The binder covered a surface of helices, loops and a short stretch of strand on a response regulatory domain-containing protein from an unclassified Candidatus Omnitrophota bacterium. It was a nanobody of 115 residues, numbered here sequentially rather than by an antibody scheme. All structures were computed, and the effect of each mutation was inferred from those models rather than measured.

Target sequence: MSRKSVLVVDDDEGLLKTIKPVLLINGYSVLTATTGEKGIQIAKRQKPDLIVLDVILPGIKGRQVCQKLKEDSTTHTIPVIFLTAKDSPDDVKAELAAGAISHITKPFTNQKLLDEVKKALGS

Starting nanobody sequence: QVQLQESGGGLVQAGGSLRLSCAASGSDVRSSTITWYRQAPGKQREWVATMDLHGKTYYASSVEGRFTLSRDNAKNTVYLQMNSLKPEDTAVYYCNLMNYRGDYWGQGTQVTVSS

In silico complex, binder last:
């Protein structure tokens, strides 16, 4: 059985260093990107099972990344979870309207991250 | 295979109510994000409402307070209760189911609200 793969796109390298081991020890393979553009390239090449995507990124922003992924026939079926410091109803509505399956508000616990990843992957 | 069947559309006078159903087979609505969209003739598809993976509901401002999502887990069905309908609610309503397997659409159901 192959492991489910998770792509994490966030420009915060410290956060990536925290998240990656948590996902690895819990049975996922993990890909990372620090820009939206790189995240899209990896999603097209590697076809991860799930993308965890920061809303705030240098260059193209997370909502634009999600829109591009949903418009592309090779990536549109990959579920996207947003990571966001903003949880106002308008922000959450915009994320859902962009095609995200769910969101996680920063700061978050390891358990909150793992629970949301499991739900998005149907486990 | 995942299949979605919308139903419950029809003709109703302004101020009336309809309940749309989105019955899913091949996938569990409890593990999916369910979204209703609508599309009026000559217009772009518009987001209406979403039930997320946790069962929490979100509504477009144009329908908030009038439309309510609910779920019947035993029937694997999501409902959109539409109250206080207005002529501008006239559209084809589409159910979308998104989960780890993919992104699935129903055929749409027509809602027509006469003045």
């Amino acid at each position: 059985m192959s492991r489910k793969s998770v792509l994490v796109v966030d420009d915060d390298e410290g956060l990536l260093k925290t998240i990656k081991p948590v996902l690895l020890i819990n049975g996922y393979s993990v890909l990372t990107a620090t820009t939206g553009e790189k995240g899209i390239q990896i999603a097209k090449r590697q076809k991860p099972d799930l993308i965890v995507l920061d809303v705030i990124l240098p260059g193209i922003k997370g909502r634009q990344v999600c829109q591009k992924l949903k418009e592309d026939s090779t990536t549109h079926t990959i579920p996207v979870i947003f990571l966001t410091a903003k949880d106002s109803p308008d922000d959450v509505k915009a994320e859902l309207a962009a095609g995200a399956i769910s969101h996680i508000t920063k700061p978050f616990t390891n358990q909150k991250l793992l629970d949301e990843v499991k739900k998005a992957l149907g486990s | 295979q995942v299949q979605l069947q919308e139903s419950g559309g029809g003709l109703v006078q302004a101020g009336g109510s309809l309940r749309l159903s989105c019955a899913a087979s091949g996938s569990d609505v409890r593990s999916s994000t369910i979204t209703w969209y609508r599309q009026a003739p000559g217009k772009q598809r518009e987001w209406v409402a979403t039930m997320d993976l946790h069962g929490k509901t979100y509504y477009a401002s144009s329908v908030e307070g009038r439309f309510t999502l609910s779920r019947d887990n035993a029937k694997n069905t999501v409902y959109l209760q539409m109250n206080s309908l207005k002529p501008e609610d006239t559209a084809v309503y589409y159910c979308n189911l998104m989960n780890y397997r993919g992104d699935y659409w129903g055929q749409g159901t027509q809602v027509t609200v006469s003045s």

Each variant was made from, and compared with, the best design so far, termed the template.

The first variant combined T33S in CDR1 with M98Q in CDR3. The binder's Thr33 had hydrogen-bonded to the backbone of target Ile101, while Met98 lay against target Gly99 and Ile101. The pair was predicted to improve binding, and the variant became the template. Ser33 only grazed Ile101, but Gln98 kept its contact there and added hydrogen bonds to target Lys70 and the Gly99 backbone. An amide may have suited this polar spot better than methionine, although neither mutation was tested alone.

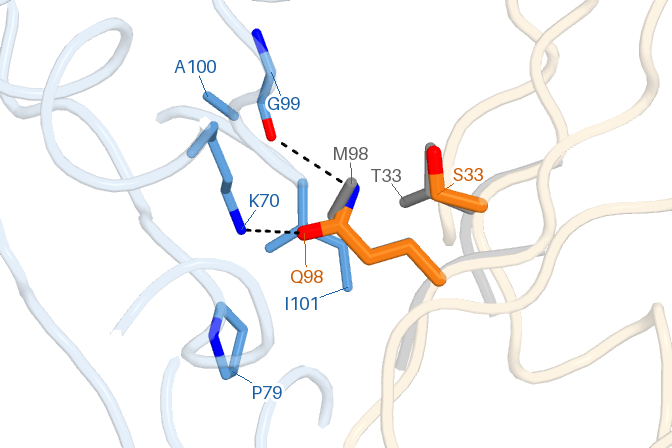
M98Q and T33S near target Lys70, Gly99 and Ile101, with old side chains in gray, new ones in orange and target residues in blue. Dashes in these pictures mark polar contacts in a single prediction; some don't hold up in repeat predictions, and the text doesn't count them.

S33D replaced the serine that grazed target Ile101. Due to this mutation, the predicted interaction was severely undermined, and the template was retained. The nanobody could no longer be placed reliably, perhaps because a carboxylate was costly to bury beside a hydrophobic side chain and backbone carbonyls.

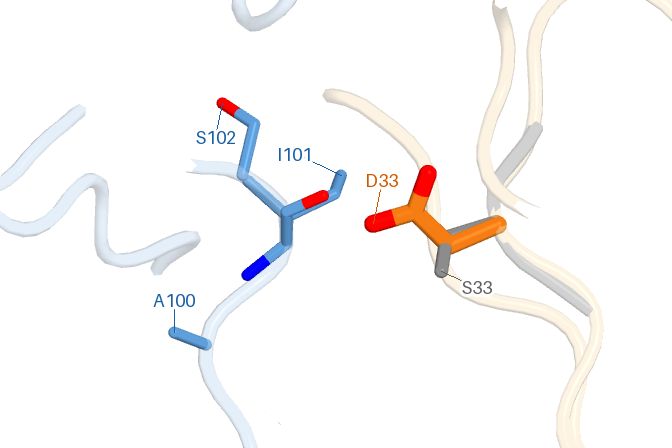
S33D laid onto the earlier design's pose, beside target Ala100, Ile101 and Ser102.

T57P altered a CDR2 residue with no consistent target contact, and the accompanying Y100F altered a CDR3 ring resting against target Leu121 and Gly122. What they produced was tighter predicted binding, and both were carried forward. Phe100 kept the same neighbours and Pro57 made no lasting contact, so the contacts did not explain the gain. A less polar ring or a stiffer backbone might have contributed.

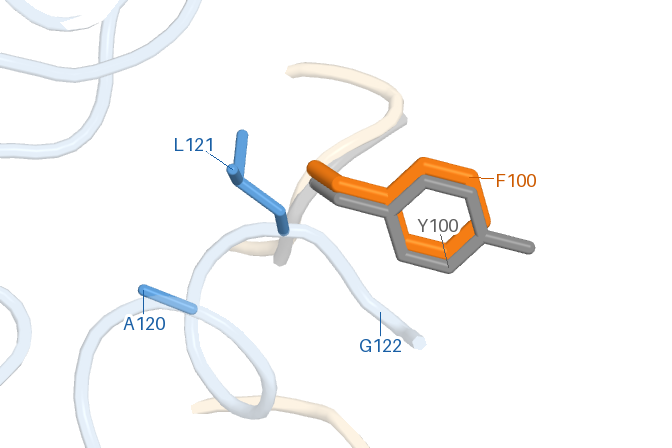
Y100F beside target Ala120, Leu121 and Gly122.

F100P and G102D changed that ring and a CDR3 glycine lying just within reach of target Thr77. The variant was judged strongly destabilizing for the modelled complex and was discarded. No dependable pose emerged. Proline removed the aromatic surface, and both mutations restricted the backbone, so either could have disrupted the loop.

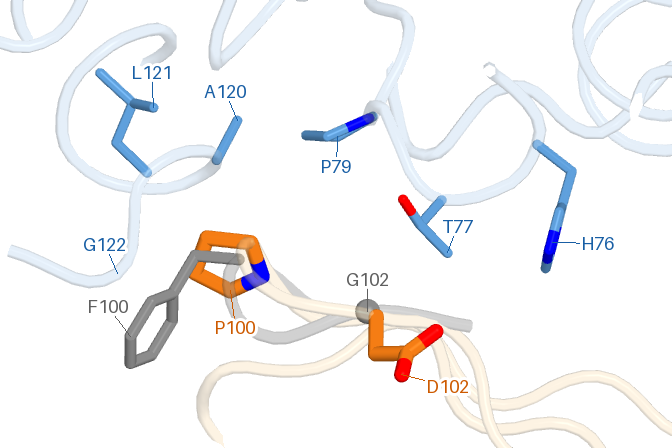
F100P and G102D with target Thr77, Leu121 and Gly122.

D103N neutralized a CDR3 aspartate that had only brushed target Lys70, His76 and Thr77. It was expected to strengthen binding, and it entered the template. Asn103 hydrogen-bonded to the His76 backbone and settled against Thr77. Unlike a carboxylate, its amide could donate a hydrogen bond to a backbone carbonyl, a likely source of the gain.

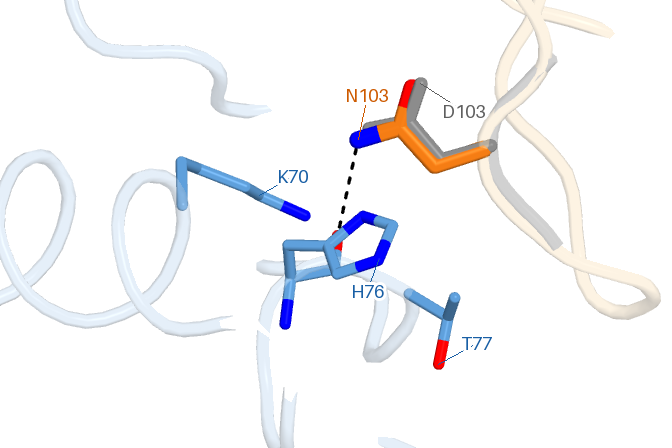
D103N beside target Lys70, His76 and Thr77.

L53M and Y58R both lay in CDR2, where Leu53 met target Ile101, Lys119 and Ala120, and Tyr58 covered target Val92 and Leu96. Owing to these mutations, the modelled interaction was greatly weakened, and neither was kept. Both new residues retained those neighbours, Met53 also reached target Glu116, and the binder's Asn103 gained contact with His76. The contacts thus gave no clear explanation, though a charged arginine may have been a poor cover for a hydrophobic patch.

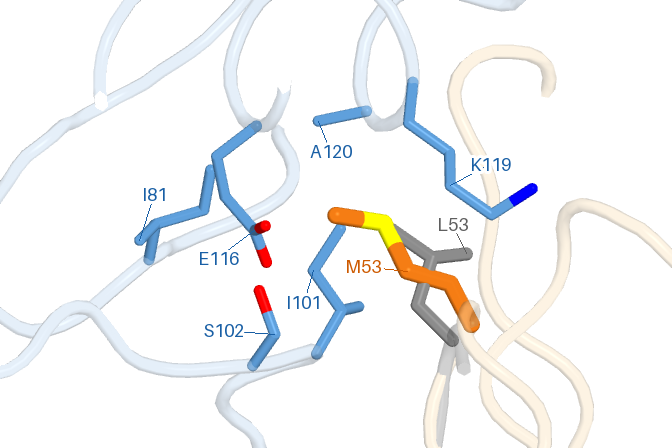
L53M among target Ile101, Glu116, Lys119 and Ala120.

S33A and Q98N shortened two residues that, in this template, both lay against target Ile101; Gln98 also bonded to Lys70 and the Gly99 backbone. The result was tighter predicted binding, and the variant became the template. Ala33 stayed against Ile101, while Asn98 kept its Ile101 contact and Lys70 bond but exchanged the Gly99 backbone for that of Thr77. The binder's Asn103 also leaned on His76. A methyl group plausibly suited the isoleucine, and a shorter amide the target loop, but their contributions could not be separated.

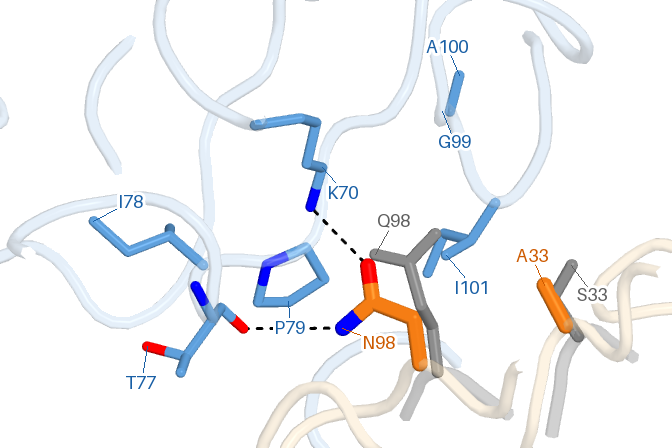
Q98N and S33A with target Lys70, Thr77, Gly99 and Ile101.

L53R was paired with N103Y. Leu53 now shared a main-chain hydrogen bond with target Ile101 besides its side-chain contacts, and Asn103 held His76 and Thr77. The pair was rated highly destabilizing for predicted binding and was dropped. Arg53 retained only side-chain contact with Ile101, and Tyr103 lay against Lys70 and His76 without a hydrogen bond. The binder's His54 also lost target Glu116, and Ala33 left Ile101. New contacts elsewhere, including a bond from framework Tyr37 to the target Ala97 backbone, apparently did not compensate.

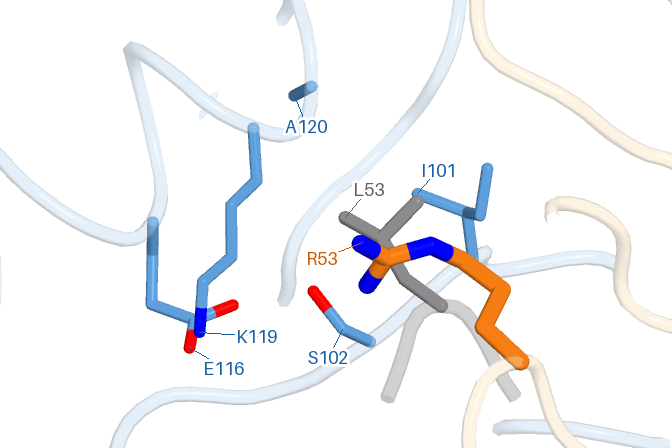
L53R near target Ile101, Glu116, Lys119 and Ala120.

G102S added a small side chain to the glycine bordering target Thr77. It was predicted to impair binding, leaving the template unchanged. Ser102 itself hardly met the target, but the binder's Asn98 traded its Lys70 and Thr77 bonds for one to Gly99, and Phe100 moved from Gly122 towards target Lys4 and Asp49. Glycine may therefore have permitted a loop conformation that positioned these neighbours.

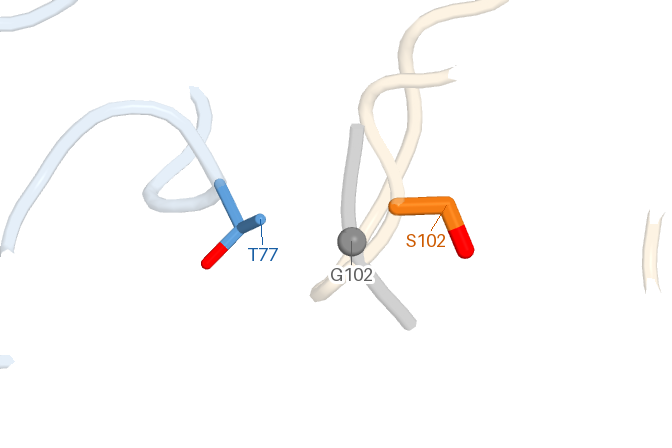
G102S beside target Thr77.

L53E and Y58I replaced the leucine next to target Ile101 and Ala120 and the tyrosine over Val92 and Leu96. With these mutations, the computed interaction was badly undermined, and the variant was set aside. No credible pose was found. A charge beside nonpolar residues and the loss of a broad ring were both possible causes.

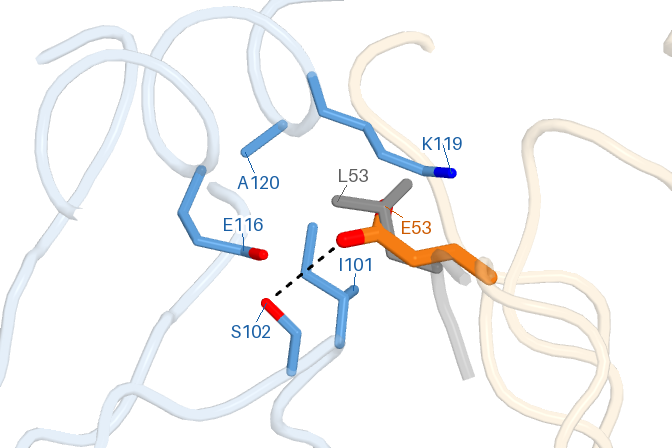
L53E near target Ile101, Lys119 and Ala120.

N99E and N103Q lengthened two CDR3 residues, the first at the fringe of target Thr77 and Pro79, the second bonded to the His76 backbone. What they yielded was much weaker predicted binding, so neither was retained. Glu99 only skimmed Ile101, and Gln103 only skimmed Lys70 and His76. The binder's Asn98 again switched from Lys70 and Thr77 to Gly99, and Leu53 lost its main-chain bond, although Arg30 gained one to target Lys119. The longer side chains may have unseated CDR3.

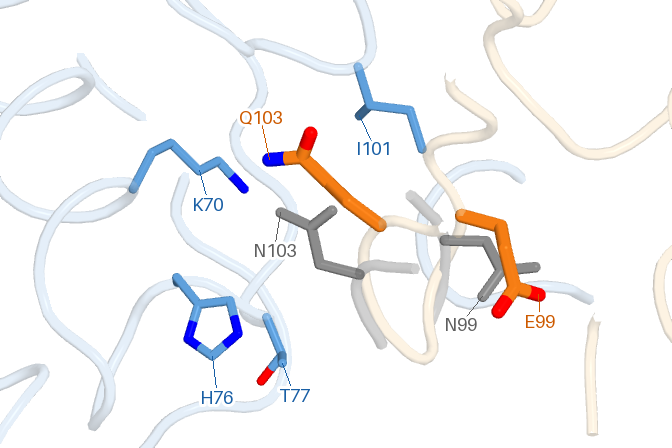
N103Q and N99E with target Lys70, His76, Thr77 and Ile101.

Y58L and Y59F changed the ring over target Val92 and Leu96 and its neighbour, whose backbone bonded to target Lys93. The computed verdict was strongly destabilizing, and the template stood. Leu58 still met both residues and added Lys93, and Phe59 preserved the backbone bond, so the contacts did not account for the loss.

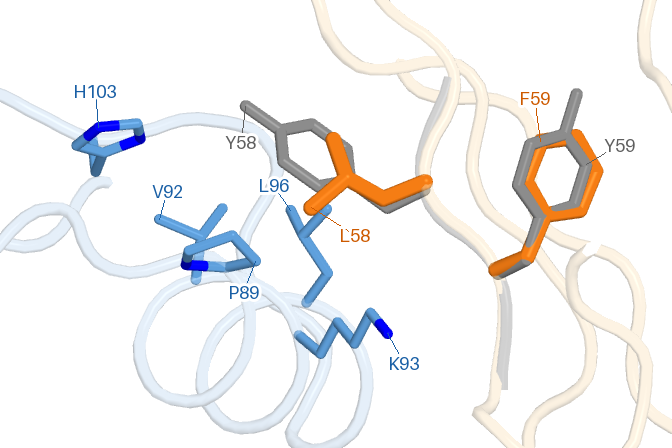
Y58L and Y59F beside target Val92, Lys93 and Leu96.

R30Y and A33W introduced aromatic rings into CDR1, where Arg30 had scarcely reached target Lys119 and Ala33 sat against Ile101. They were expected to impair binding severely and were not kept. The model gave no trustworthy pose. Tryptophan may have been too large for a space that had accommodated threonine, serine and alanine, though Tyr30 could also have contributed.

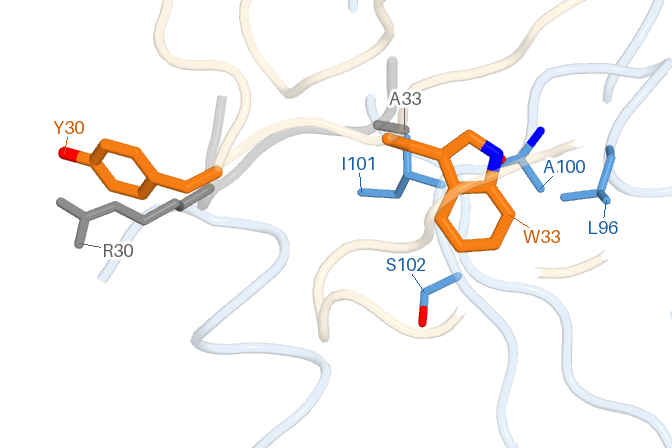
A33W and R30Y with target Leu96, Ala100, Ile101 and Ser102.

D52Y enlarged a CDR2 residue in marginal contact with target Leu96 and Ile101. As a result, the predicted interaction was weakened, and Asp52 was retained. Tyr52 engaged target Val92, Leu96, Ile101, Ser102 and His103 and hydrogen-bonded to Glu95, but the whole pose shifted. The binder's Leu53 and His54 lost their hydrogen bonds, and Trp47 moved from target Ala97 to Pro89 and Leu96. The ring seemed to gain its contacts at the expense of the existing fit.

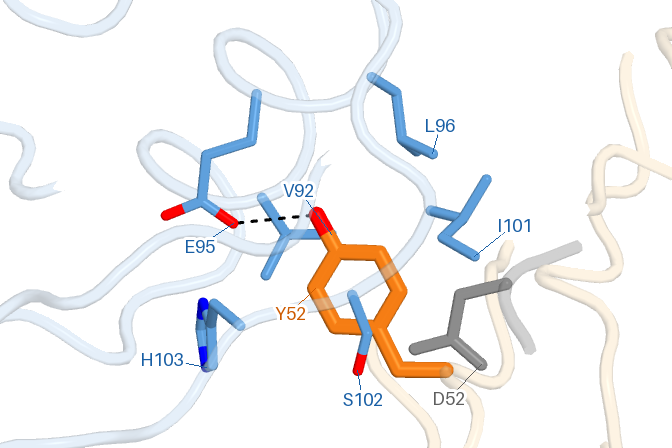
D52Y among target Val92, Glu95, Leu96, Ile101 and His103.

N103S shortened the asparagine that held target His76 and Thr77. It produced weaker predicted binding and was not adopted. Ser103 kept only the Thr77 contact, presumably being too short to reach the His76 backbone.

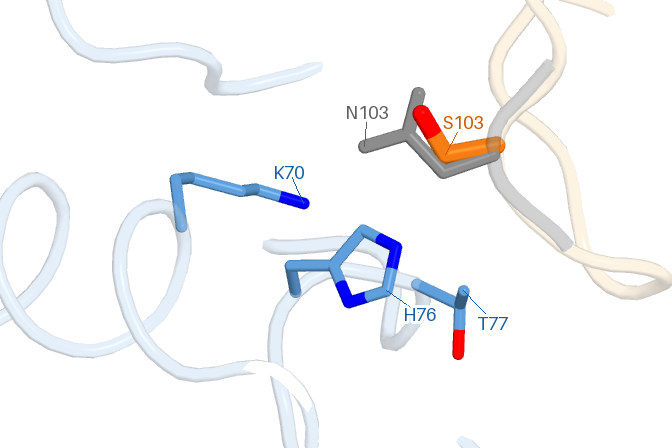
N103S beside target Lys70, His76 and Thr77.

N98H and N103R replaced the asparagine bonded to target Lys70 and Thr77 and the one bonded to His76. The pair was judged roughly neutral for predicted binding, and the template was kept. His98 preserved the Thr77 backbone bond and Ile101 contact and added Pro79, while Arg103 lay along Lys70 and Thr77. Broader packing may have offset the lost hydrogen bonds to Lys70 and His76.

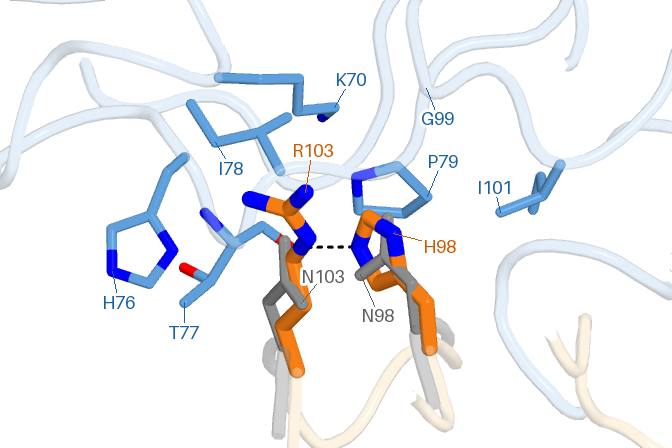
N98H and N103R with target Lys70, His76, Thr77, Pro79 and Ile101.

Y58F removed the hydroxyl from the ring over target Val92 and Leu96, and G102L enlarged the glycine near Thr77. Together they were predicted to impair binding greatly, and both were discarded. The new residues kept their predecessors' contacts. However, the binder's Asn98 lost its Thr77 bond, and Phe100 left Gly122 for Lys4 and Asp49, the latter now salt-bridged to binder Arg101. The resemblance to G102S suggested a distorted CDR3, without excluding a role for the hydroxyl.

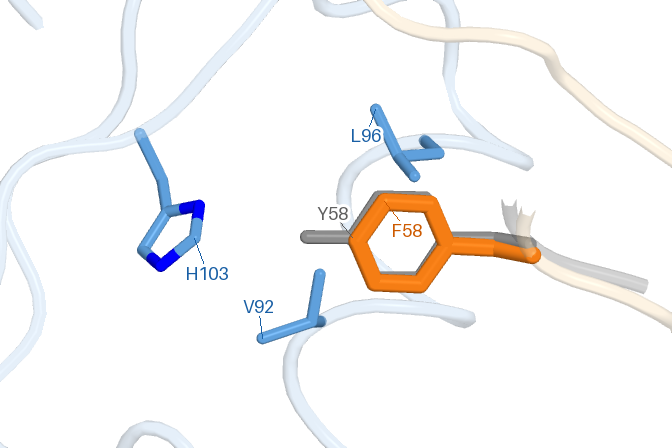
Y58F beside target Val92, Leu96 and His103.

The best design was therefore the template established by S33A and Q98N. It differed from the start by T33A, T57P, M98N, Y100F and D103N, had a confidently modelled interface, and was predicted to bind far better.

Final nanobody sequence: QVQLQESGGGLVQAGGSLRLSCAASGSDVRSSAITWYRQAPGKQREWVATMDLHGKPYYASSVEGRFTLSRDNAKNTVYLQMNSLKPEDTAVYYCNLNNFRGNYWGQGTQVTVSS

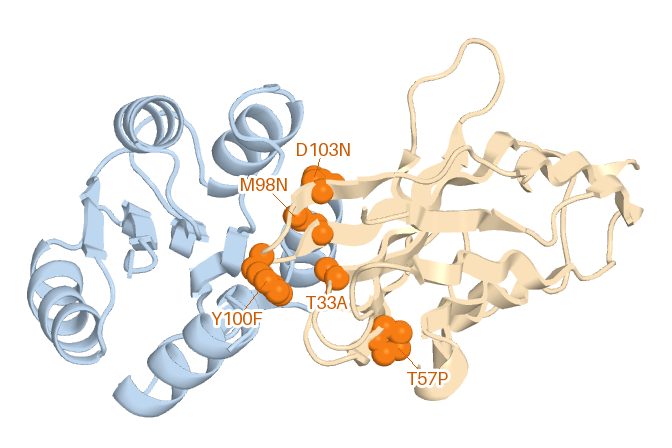
The final complex, with the target in pale blue, the binder in pale orange and side chains differing from the start as orange spheres.

Overall, the predictions favored nonpolar cover for the target's hydrophobic residues and neutral hydrogen-bonding groups for its loop. Target Ile101 was central, met by a small residue at binder position 33, leucine at 53 and asparagine at 98. Asparagines at 98 and 103 engaged target Lys70, His76 and Thr77, although histidine and arginine together served about equally well. Phenylalanine at 100 covered Leu121 and Gly122, apparently aided by glycine at 102. The binder's Trp47, Thr50, Tyr58, Tyr59 and Glu64 held the target helix from Val92 to Ala97, with Glu64 salt-bridged to Lys93, while His54 bonded to target Glu116.

The models disfavored aspartate at binder position 33, tyrosine at 52, and serine at 102 or 103. Every replacement of Leu53 or Tyr58, and tryptophan at 33, also fared poorly, though always alongside another mutation. Above all, the predictions discouraged added bulk or charge that displaced the hydrogen bonds already holding the nanobody to the target's backbone.